# Side-chain changes in a minibinder against a Bacteroidota nucleotidyltransferase

The target is a nucleotidyltransferase from Bacteroidota: MDKETVFSIAEKYLYFLVKEKKYDIKKAYLFGSYAKGTAHKDSDIDLAFVVPNDIDTFDMQIQFMFLSRNFSVDIEPHPIKEEDFNISNHLASEIMNTGCEIKLSK

The starting design is a 94-residue minibinder: QSFDLANFDPKTLSILIQFFRLVRGAKSKKEVIKLLESAVEKIEEVSDDGNEDVRLLIKLFKLLIRYLESQPDDMDVKEIKSRLRRFLRFLLKV

Predicted structure:
């Protein structure tokens, strides 16, 4: 899959999570190998979701993985609390440096 | 589009059922991790690579192992069982 196709899948998945399942997602990003242009055939689709601080992100990650199966089995969702989405967090730093924001129209 | 147990082959389903029966008797985080590792190994041995629900199940079990490994060694096993019960309900209802 190329980056444009992966981004389209990610947009549809984000739309589903926000508009149909009503999850409170502040921001979303494509990151990892697809965002960096180093992906191969078996690469994961790494998606980050910035979420409120009171969320149990492990439980949300499980829910998001389950819900992703109708979009792509390669999706790896990564919920991140707003308080952890800063440059001192290694994952957040990678996302800020190389990630591609996924935006929905209102 | 619920996660449907009918999509699992009989061997995978048997392994999953046995896992949940065994975990009910587990007394420590370490025992639960060993049960999860054993279940993953057995499912990988018998599973068809083309079954997307089985691949998701394996990914979810591996995520649980990594999560538990990140927790203190003395994590209350009752909390672990509660998370696994929620996971099972999610598999059956959603």
């Amino acid at each position: 899959m190329d980056k444009e196709t992966v981004f389209s899948i990610a947009e549809k998945y984000l739309y589903f999570l926000v508009k149909e399942k009503k999850y409170d997602i502040k921001k979303a990003y494509l990151f990892g190998s697809y965002a960096k242009g180093t992906a191969h055939k078996d690469s994961d689709i790494d998606l980050a979701f910035v979420v409120p601080n009171d969320i149990d992100t492990f439980d949300m990650q499980i829910q998001f993985m389950f819900l992703s199966r109708n979009f792509s089995v390669d999706i790896e969702p990564h919920p991140i609390k707003e308080e952890d989405f800063n440059i001192s967090n290694h994952l957040a730093s990678e996302i800020m440096n190389t990630g591609c924001e996924i935006k929905l129209s209102k | 589009q619920s996660f449907d147990l009918a999509n699992f082959d009989p061997k995978t389903l048997s392994i999953l059922i046995q896992f949940f029966r065994l975990v009910r008797g587990a007394k420590s985080k370490k025992e639960v991790i060993k049960l999860l590792e054993s279940a993953v190994e057995k499912i990988e041995e018998v599973s068809d690579d083309g079954n997307e629900d089985v691949r998701l199940l394996i990914k979810l079990f591996k995520l649980l192992i990594r999560y538990l490994e990140s927790q203190p060694d003395d994590m209350d096993v009752k909390e672990i069982k509660s998370r696994l019960r929620r996971f099972l309900r999610f598999l059956l209802k959603v």

The site centres on a target helix that exposes the hydrophobic F58, I62, M65 and F66, bordered by the acidic D56, D59 and E76 and the basic R69. The binder covers it with helices 3 and 4 and its N-terminal loop. All structures and binding outcomes here come from computational prediction, not experiment. Every mutation is in the binder, and each trial is built on and compared with the current lead, the best design so far.

## The central helix and its charged borders

Trial 1 combines Q1→M, D53→I, L60→F and R83→L. Q1 grazes target R69 and N70, D53 pairs with R69, L60 rests on I62 and M65, and R83 pairs with D56 and D59 beside F58. The set is predicted to be strongly deleterious. No reliable binding pose emerges; lost charge pairing or crowding by phenylalanine could be responsible.

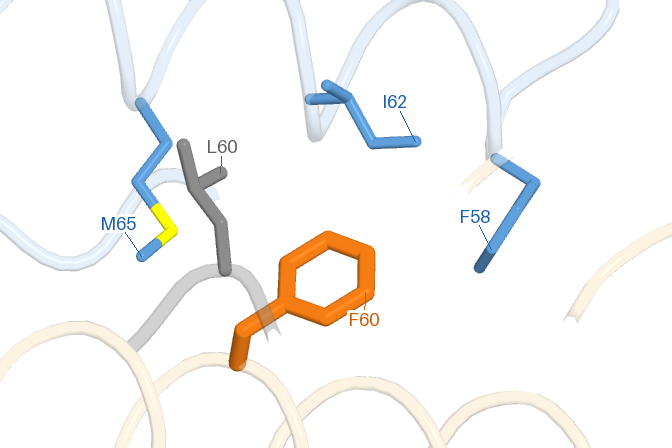
L60→F near target F58, I62 and M65, with the old side chain gray, the new one orange and target residues blue. Throughout, dashed lines are the polar contacts of just the one model drawn; a bond that most other predictions lack is treated as absent in the text.

Trial 2 makes E52→L, against target V73, and L60→M, against I62 and M65. The pair is predicted to be beneficial and becomes the current lead. Both positions keep their partners. Leucine plausibly suits the nonpolar V73 better than a carboxylate does, although flexible methionine may also contribute.

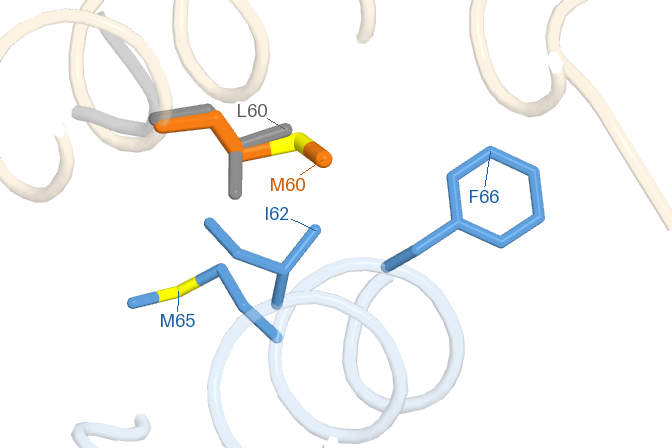
L60→M beside target I62, M65 and F66.

In trial 3, R83→A removes the salt bridges from this position to target D56 and D59. The mutation is predicted to be beneficial and is carried forward. Alanine makes no steady contact, but binder R86 now pairs with D56, and K59 hydrogen-bonds to the backbone of target I75. Neighbouring arginines may have been competing for one acidic patch.

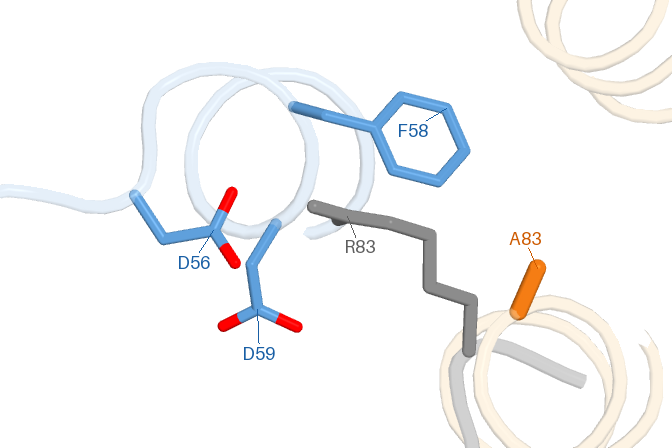
R83→A near target D56, F58 and D59.

Trial 4 introduces S2→V, L56→Y, Y67→M and R86→H. S2 lies loosely by target F66 and R69, L56 covers M65, F66 and R69, Y67 touches F58, and R86 pairs with D56. A strongly deleterious effect is predicted. Tyrosine 56 hydrogen-bonds to target S68 and nearby backbone, but the pose shifts and binder L52 and R55 leave V73. The larger ring may displace helix 3, offsetting the new bonds.

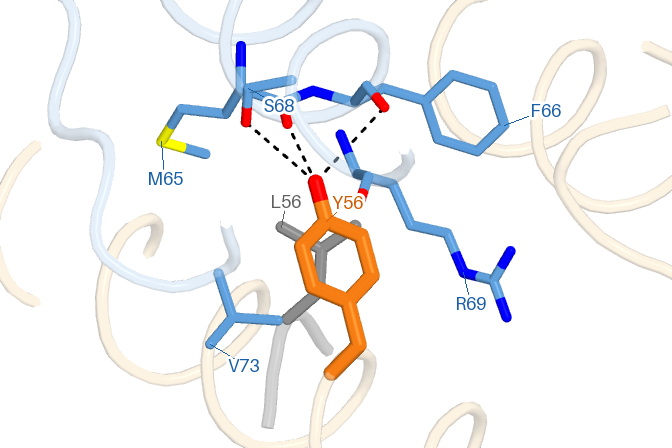
L56→Y among target M65, F66, S68, R69 and V73.

Trial 5 tests Q1→P alone, where glutamine only brushes target F66. It is predicted to be deleterious. Proline settles against F66, so the contacts do not explain the loss.

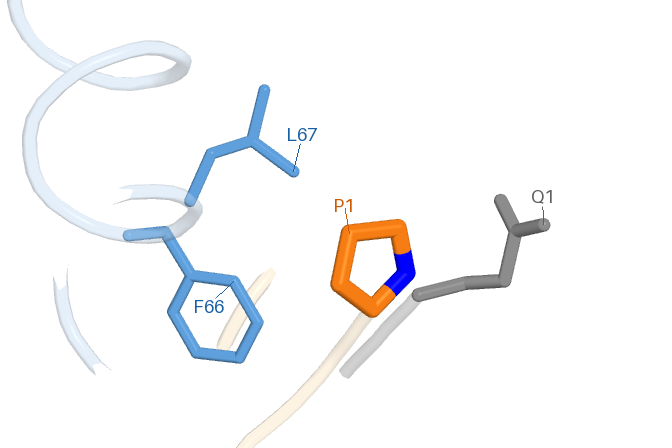
Q1→P near target F66 and L67.

## Around target I62 and M65

Trial 6 makes L63→A, F87→V and F90→H. L63 contacts target Q61, I62 and M65, F87 scarcely reaches I62, and F90 lies on I62, Q63 and F66. Together they are predicted to be strongly beneficial, giving a new lead. A63 keeps M65, V87 engages I62 and H90 keeps F66, while binder K59 gains a salt bridge to target D44. Smaller side chains probably let the helices seat better.

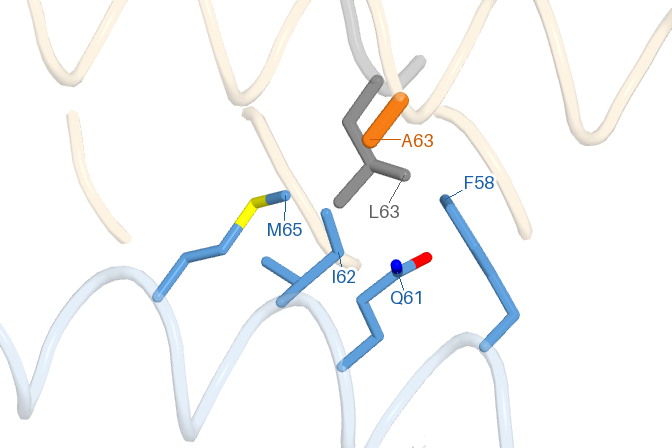
L63→A facing target F58, Q61, I62 and M65.

Trial 7 combines R55→E, K59→Q and Y67→R. R55 pairs with target D74, K59 with D44 and E76, and Y67 touches F58. The prediction is strongly deleterious, with no dependable pose. Removing positive charge and adding a carboxylate opposite acidic residues is a likely cause.

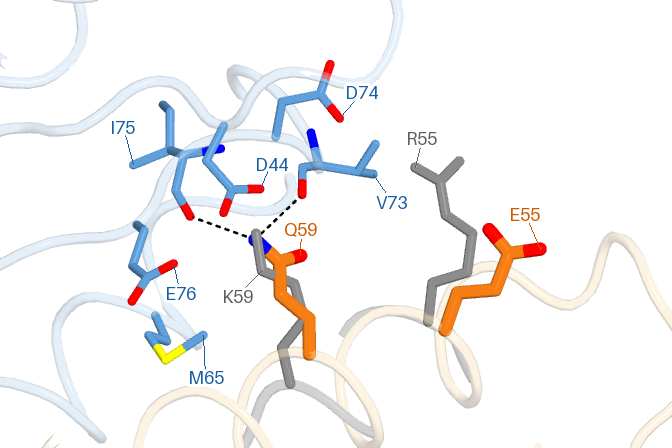
K59→Q and R55→E near target D44, V73, D74 and E76.

Trial 8 brings L56→W, A63→E, L64→F and R89→H. L56 and A63 touch target M65, L64 touches F58, and R89 pairs with D59. These mutations are predicted to be strongly deleterious, and the complex cannot be modelled with confidence. Large rings and a charge on the hydrophobic face may all fit poorly.

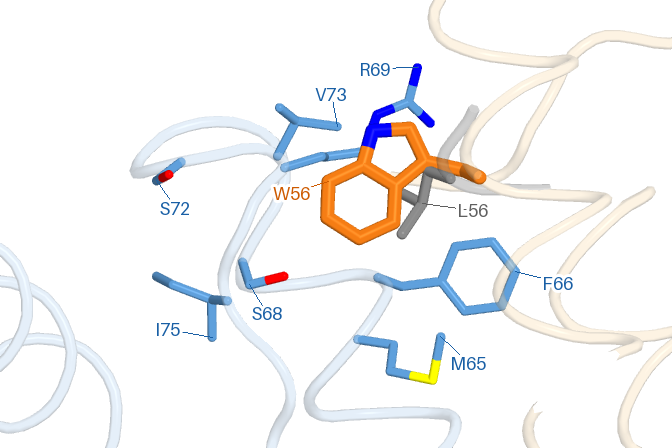
L56→W near target M65, F66, R69 and V73.

Trial 9 makes M60→F and A63→G, both at target M65, with R86→F, where arginine pairs with D56 and D59 and touches F58. The combination is predicted to be strongly deleterious and yields no trustworthy pose. Phenylalanine may be too bulky at either position, and glycine tends to destabilize helices.

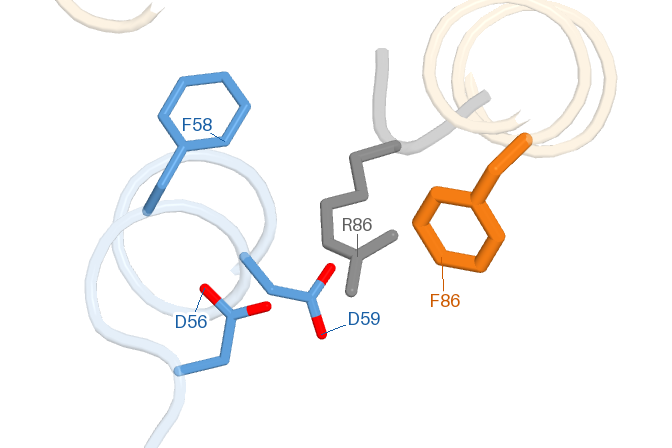
R86→F, overlaid on the lead's pose, by target D56, F58 and D59.

Trial 10 applies L56→K, K59→T and Y67→R. L56 lies on target M65 and R69, K59 bridges D44 and E76, and Y67 meets F58. The predicted effect is strongly deleterious, leaving the pose uncertain. Lysine 56 would face the like-charged R69, and threonine cannot replace the salt bridges.

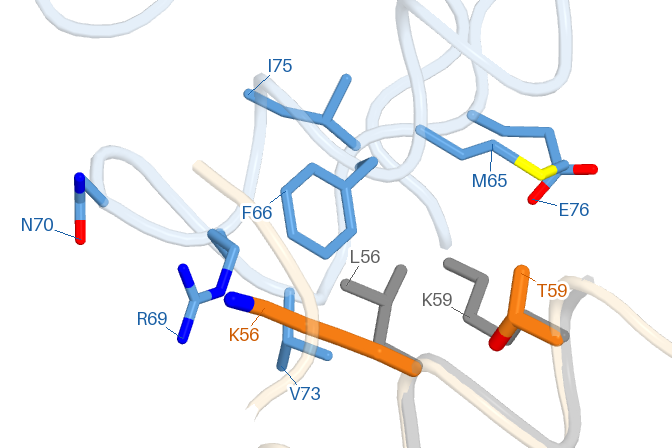
K59→T and L56→K, overlaid on the lead's pose, near target M65, R69 and E76.

## The N-terminal loop and the acidic edge

Trial 11 changes only F3→L, at the contact with target F66. This is predicted to be deleterious. Leucine still reaches F66, while binder R86 loses its salt bridge to D59. The loop may benefit from ring-to-ring packing, which leucine cannot supply.

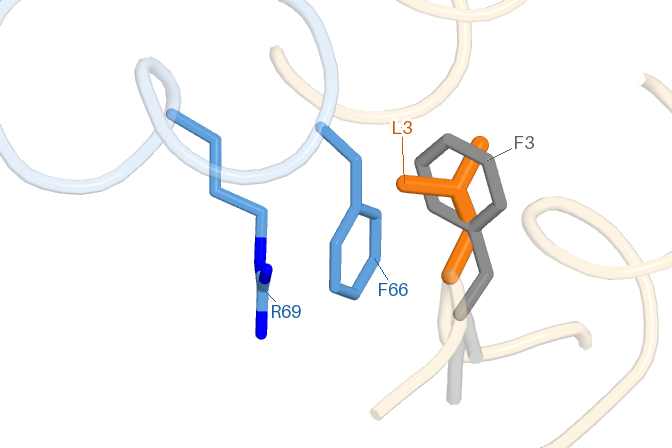
F3→L beside target F66 and R69.

Trial 12 pairs K59→R with K93→N. K59 bridges target D44 and E76 and bonds to the V73 backbone, whereas K93 has no steady partner. The pair is predicted to be strongly deleterious. Arginine keeps E76 and adds a bond to the I75 backbone but lacks the D44 link, and N93 stays unengaged. Side-chain shape, as well as charge, probably matters at 59.

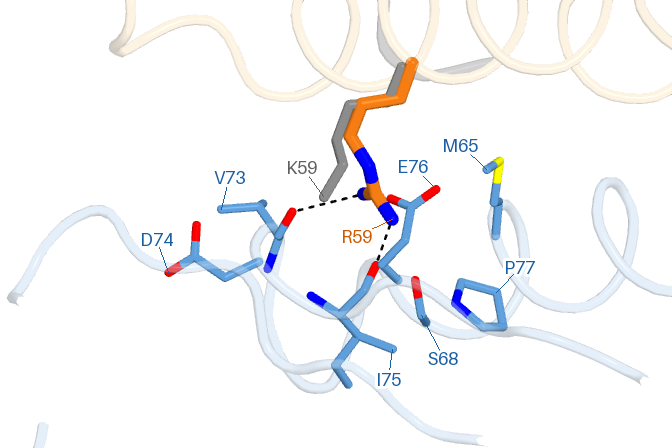
K59→R near target V73, D74, I75 and E76.

## The face over target F58 and I62

Trial 13 restores the original residue with V87→F, where valine contacts target I62. The reversion is predicted to be strongly deleterious. The ring reaches F58 as well as I62, but binder K59 loses E76, and R86 loses F58 and its salt bridge to D59. Extra bulk here seems to disturb the wider interface, supporting a role for valine in the gain of trial 6.

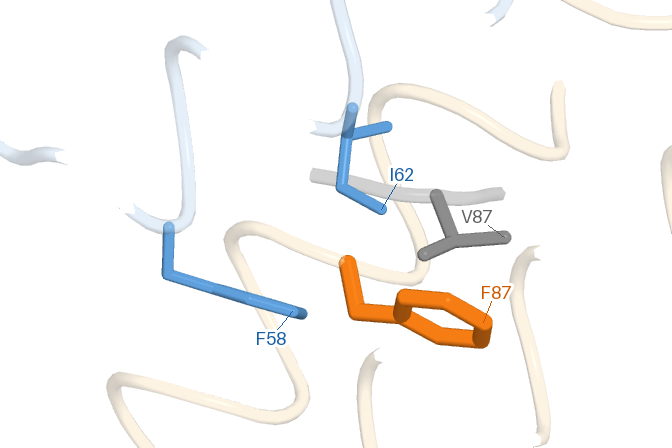
V87→F against target F58 and I62.

Trial 14 makes L64→V, A83→Q and R86→L. L64 rests on target F58, A83 skims it, and R86 pairs with D56 and D59. A strongly deleterious outcome is predicted. All the new side chains touch F58, but leucine cannot form the salt bridges. That loss, the shorter valine or the longer glutamine could each contribute.

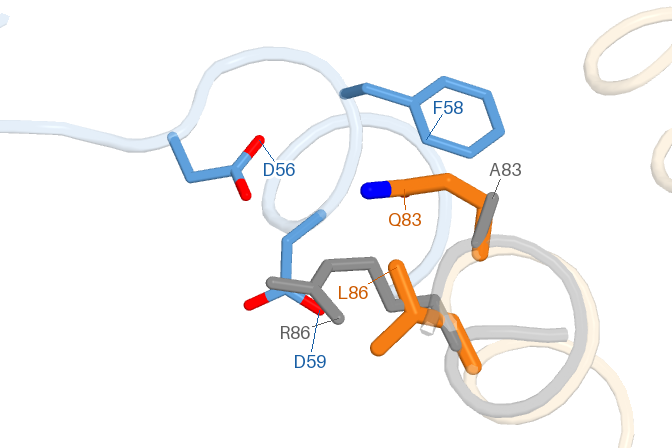
R86→L and A83→Q near target D56, F58 and D59.

Trial 15 combines D53→S and A63→M, whose original residues pair with target R69 and touch M65, respectively. The two are predicted to be strongly deleterious. Serine has no steady contact, and methionine spreads over Q61, I62 and M65 as leucine once did. The lost charge pair and the returning bulk are both plausible causes.

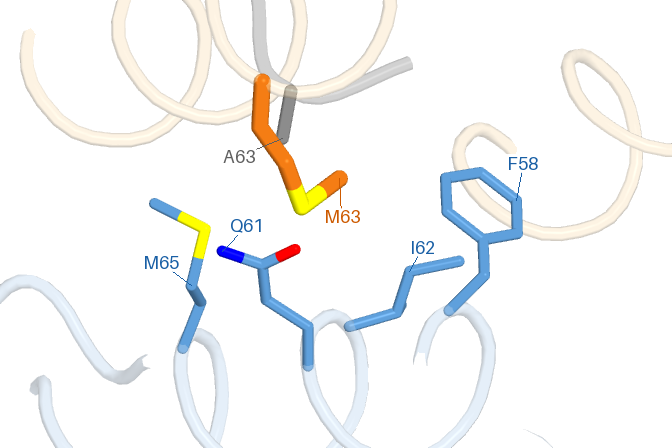
A63→M facing target F58, Q61, I62 and M65.

Trial 16 introduces A63→K, L64→P, R86→F and R89→L. A63 touches target M65, L64 touches F58, R86 pairs with D56 and D59, and R89 with D59. The set is predicted to be strongly deleterious, with no credible pose. Proline probably disrupts helix 3, and the target's aspartates lose their arginine partners.

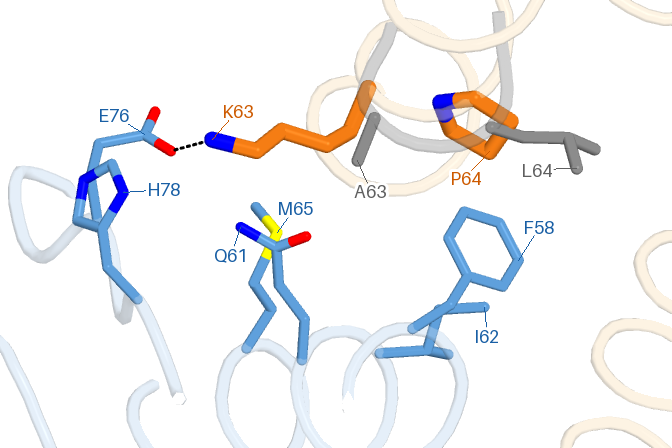
A63→K and L64→P near target F58, Q61, I62 and M65.

Trial 17 makes Q1→P, M60→V, R86→I and K93→N. Q1 touches target F66, M60 touches M65, R86 pairs with D56 and D59 beside F58, and K93 is unengaged. The combination is predicted to be beneficial and becomes the lead. P1 makes backbone hydrogen bonds to target R69 and N70, V60 contacts I62, M65 and F66, and I86 contacts F58, D59 and I62. Compact branched side chains may pack well enough to outweigh the lost salt bridges. No mutation can be credited individually, and Q1→P alone was unfavorable in an earlier background.

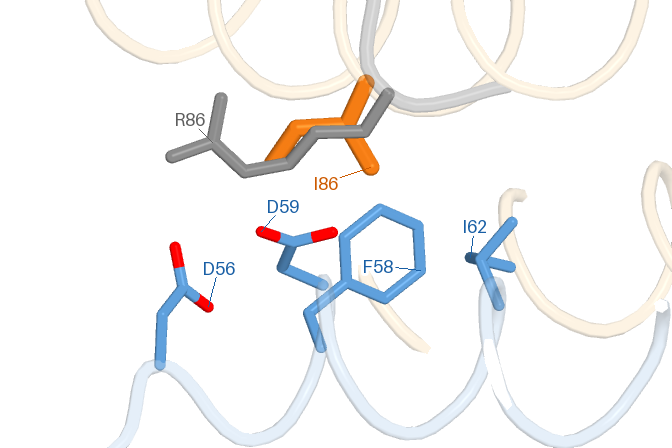
R86→I among target D56, F58, D59 and I62.

## The interface as a whole

The best design comes from trial 17 and also carries E52→L, L63→A, R83→A, F87→V and F90→H. Its interface is modelled with confidence, and it is predicted to be a large improvement on the start.

Its sequence is: PSFDLANFDPKTLSILIQFFRLVRGAKSKKEVIKLLESAVEKIEEVSDDGNLDVRLLIKVFKALIRYLESQPDDMDVKEIKSALRIVLRHLLNV

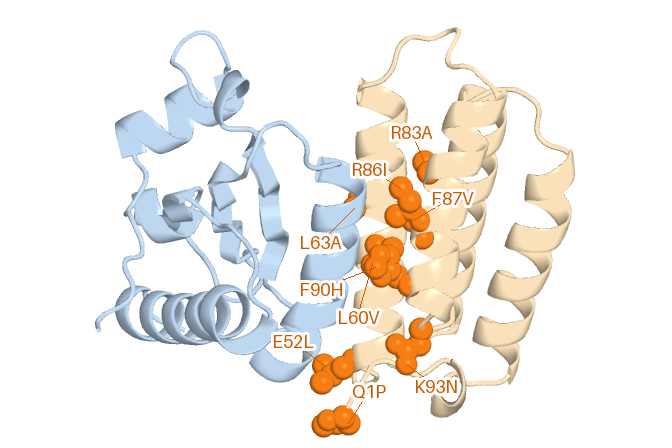
The final complex, with the target pale blue, the binder pale orange and side chains that differ from the start as orange spheres.

The predictions favor modest nonpolar side chains over the target's F58, I62, M65 and F66: binder L56, V60, A63, L64, A83, I86 and V87. Larger rings sit at the margins, with F3 and H90 on target F66 and Y67 on F58, while binder L52 covers V73. Around this core they favor complementary charges: binder D53 opposite R69, R55 opposite D74, and lysine at 59 between D44 and E76. Salt bridges from 83 and 86 appear dispensable.

They disfavor phenylalanine at 87, leucine at 3 and arginine at 83, each tested singly. Less certainly, because the mutations came in groups, they disfavor aromatics at 56, 60 and 86, long side chains at 63, glycine or proline within helix 3, and replacing D53 or K59. Close fit appears to matter more to this target than added bulk.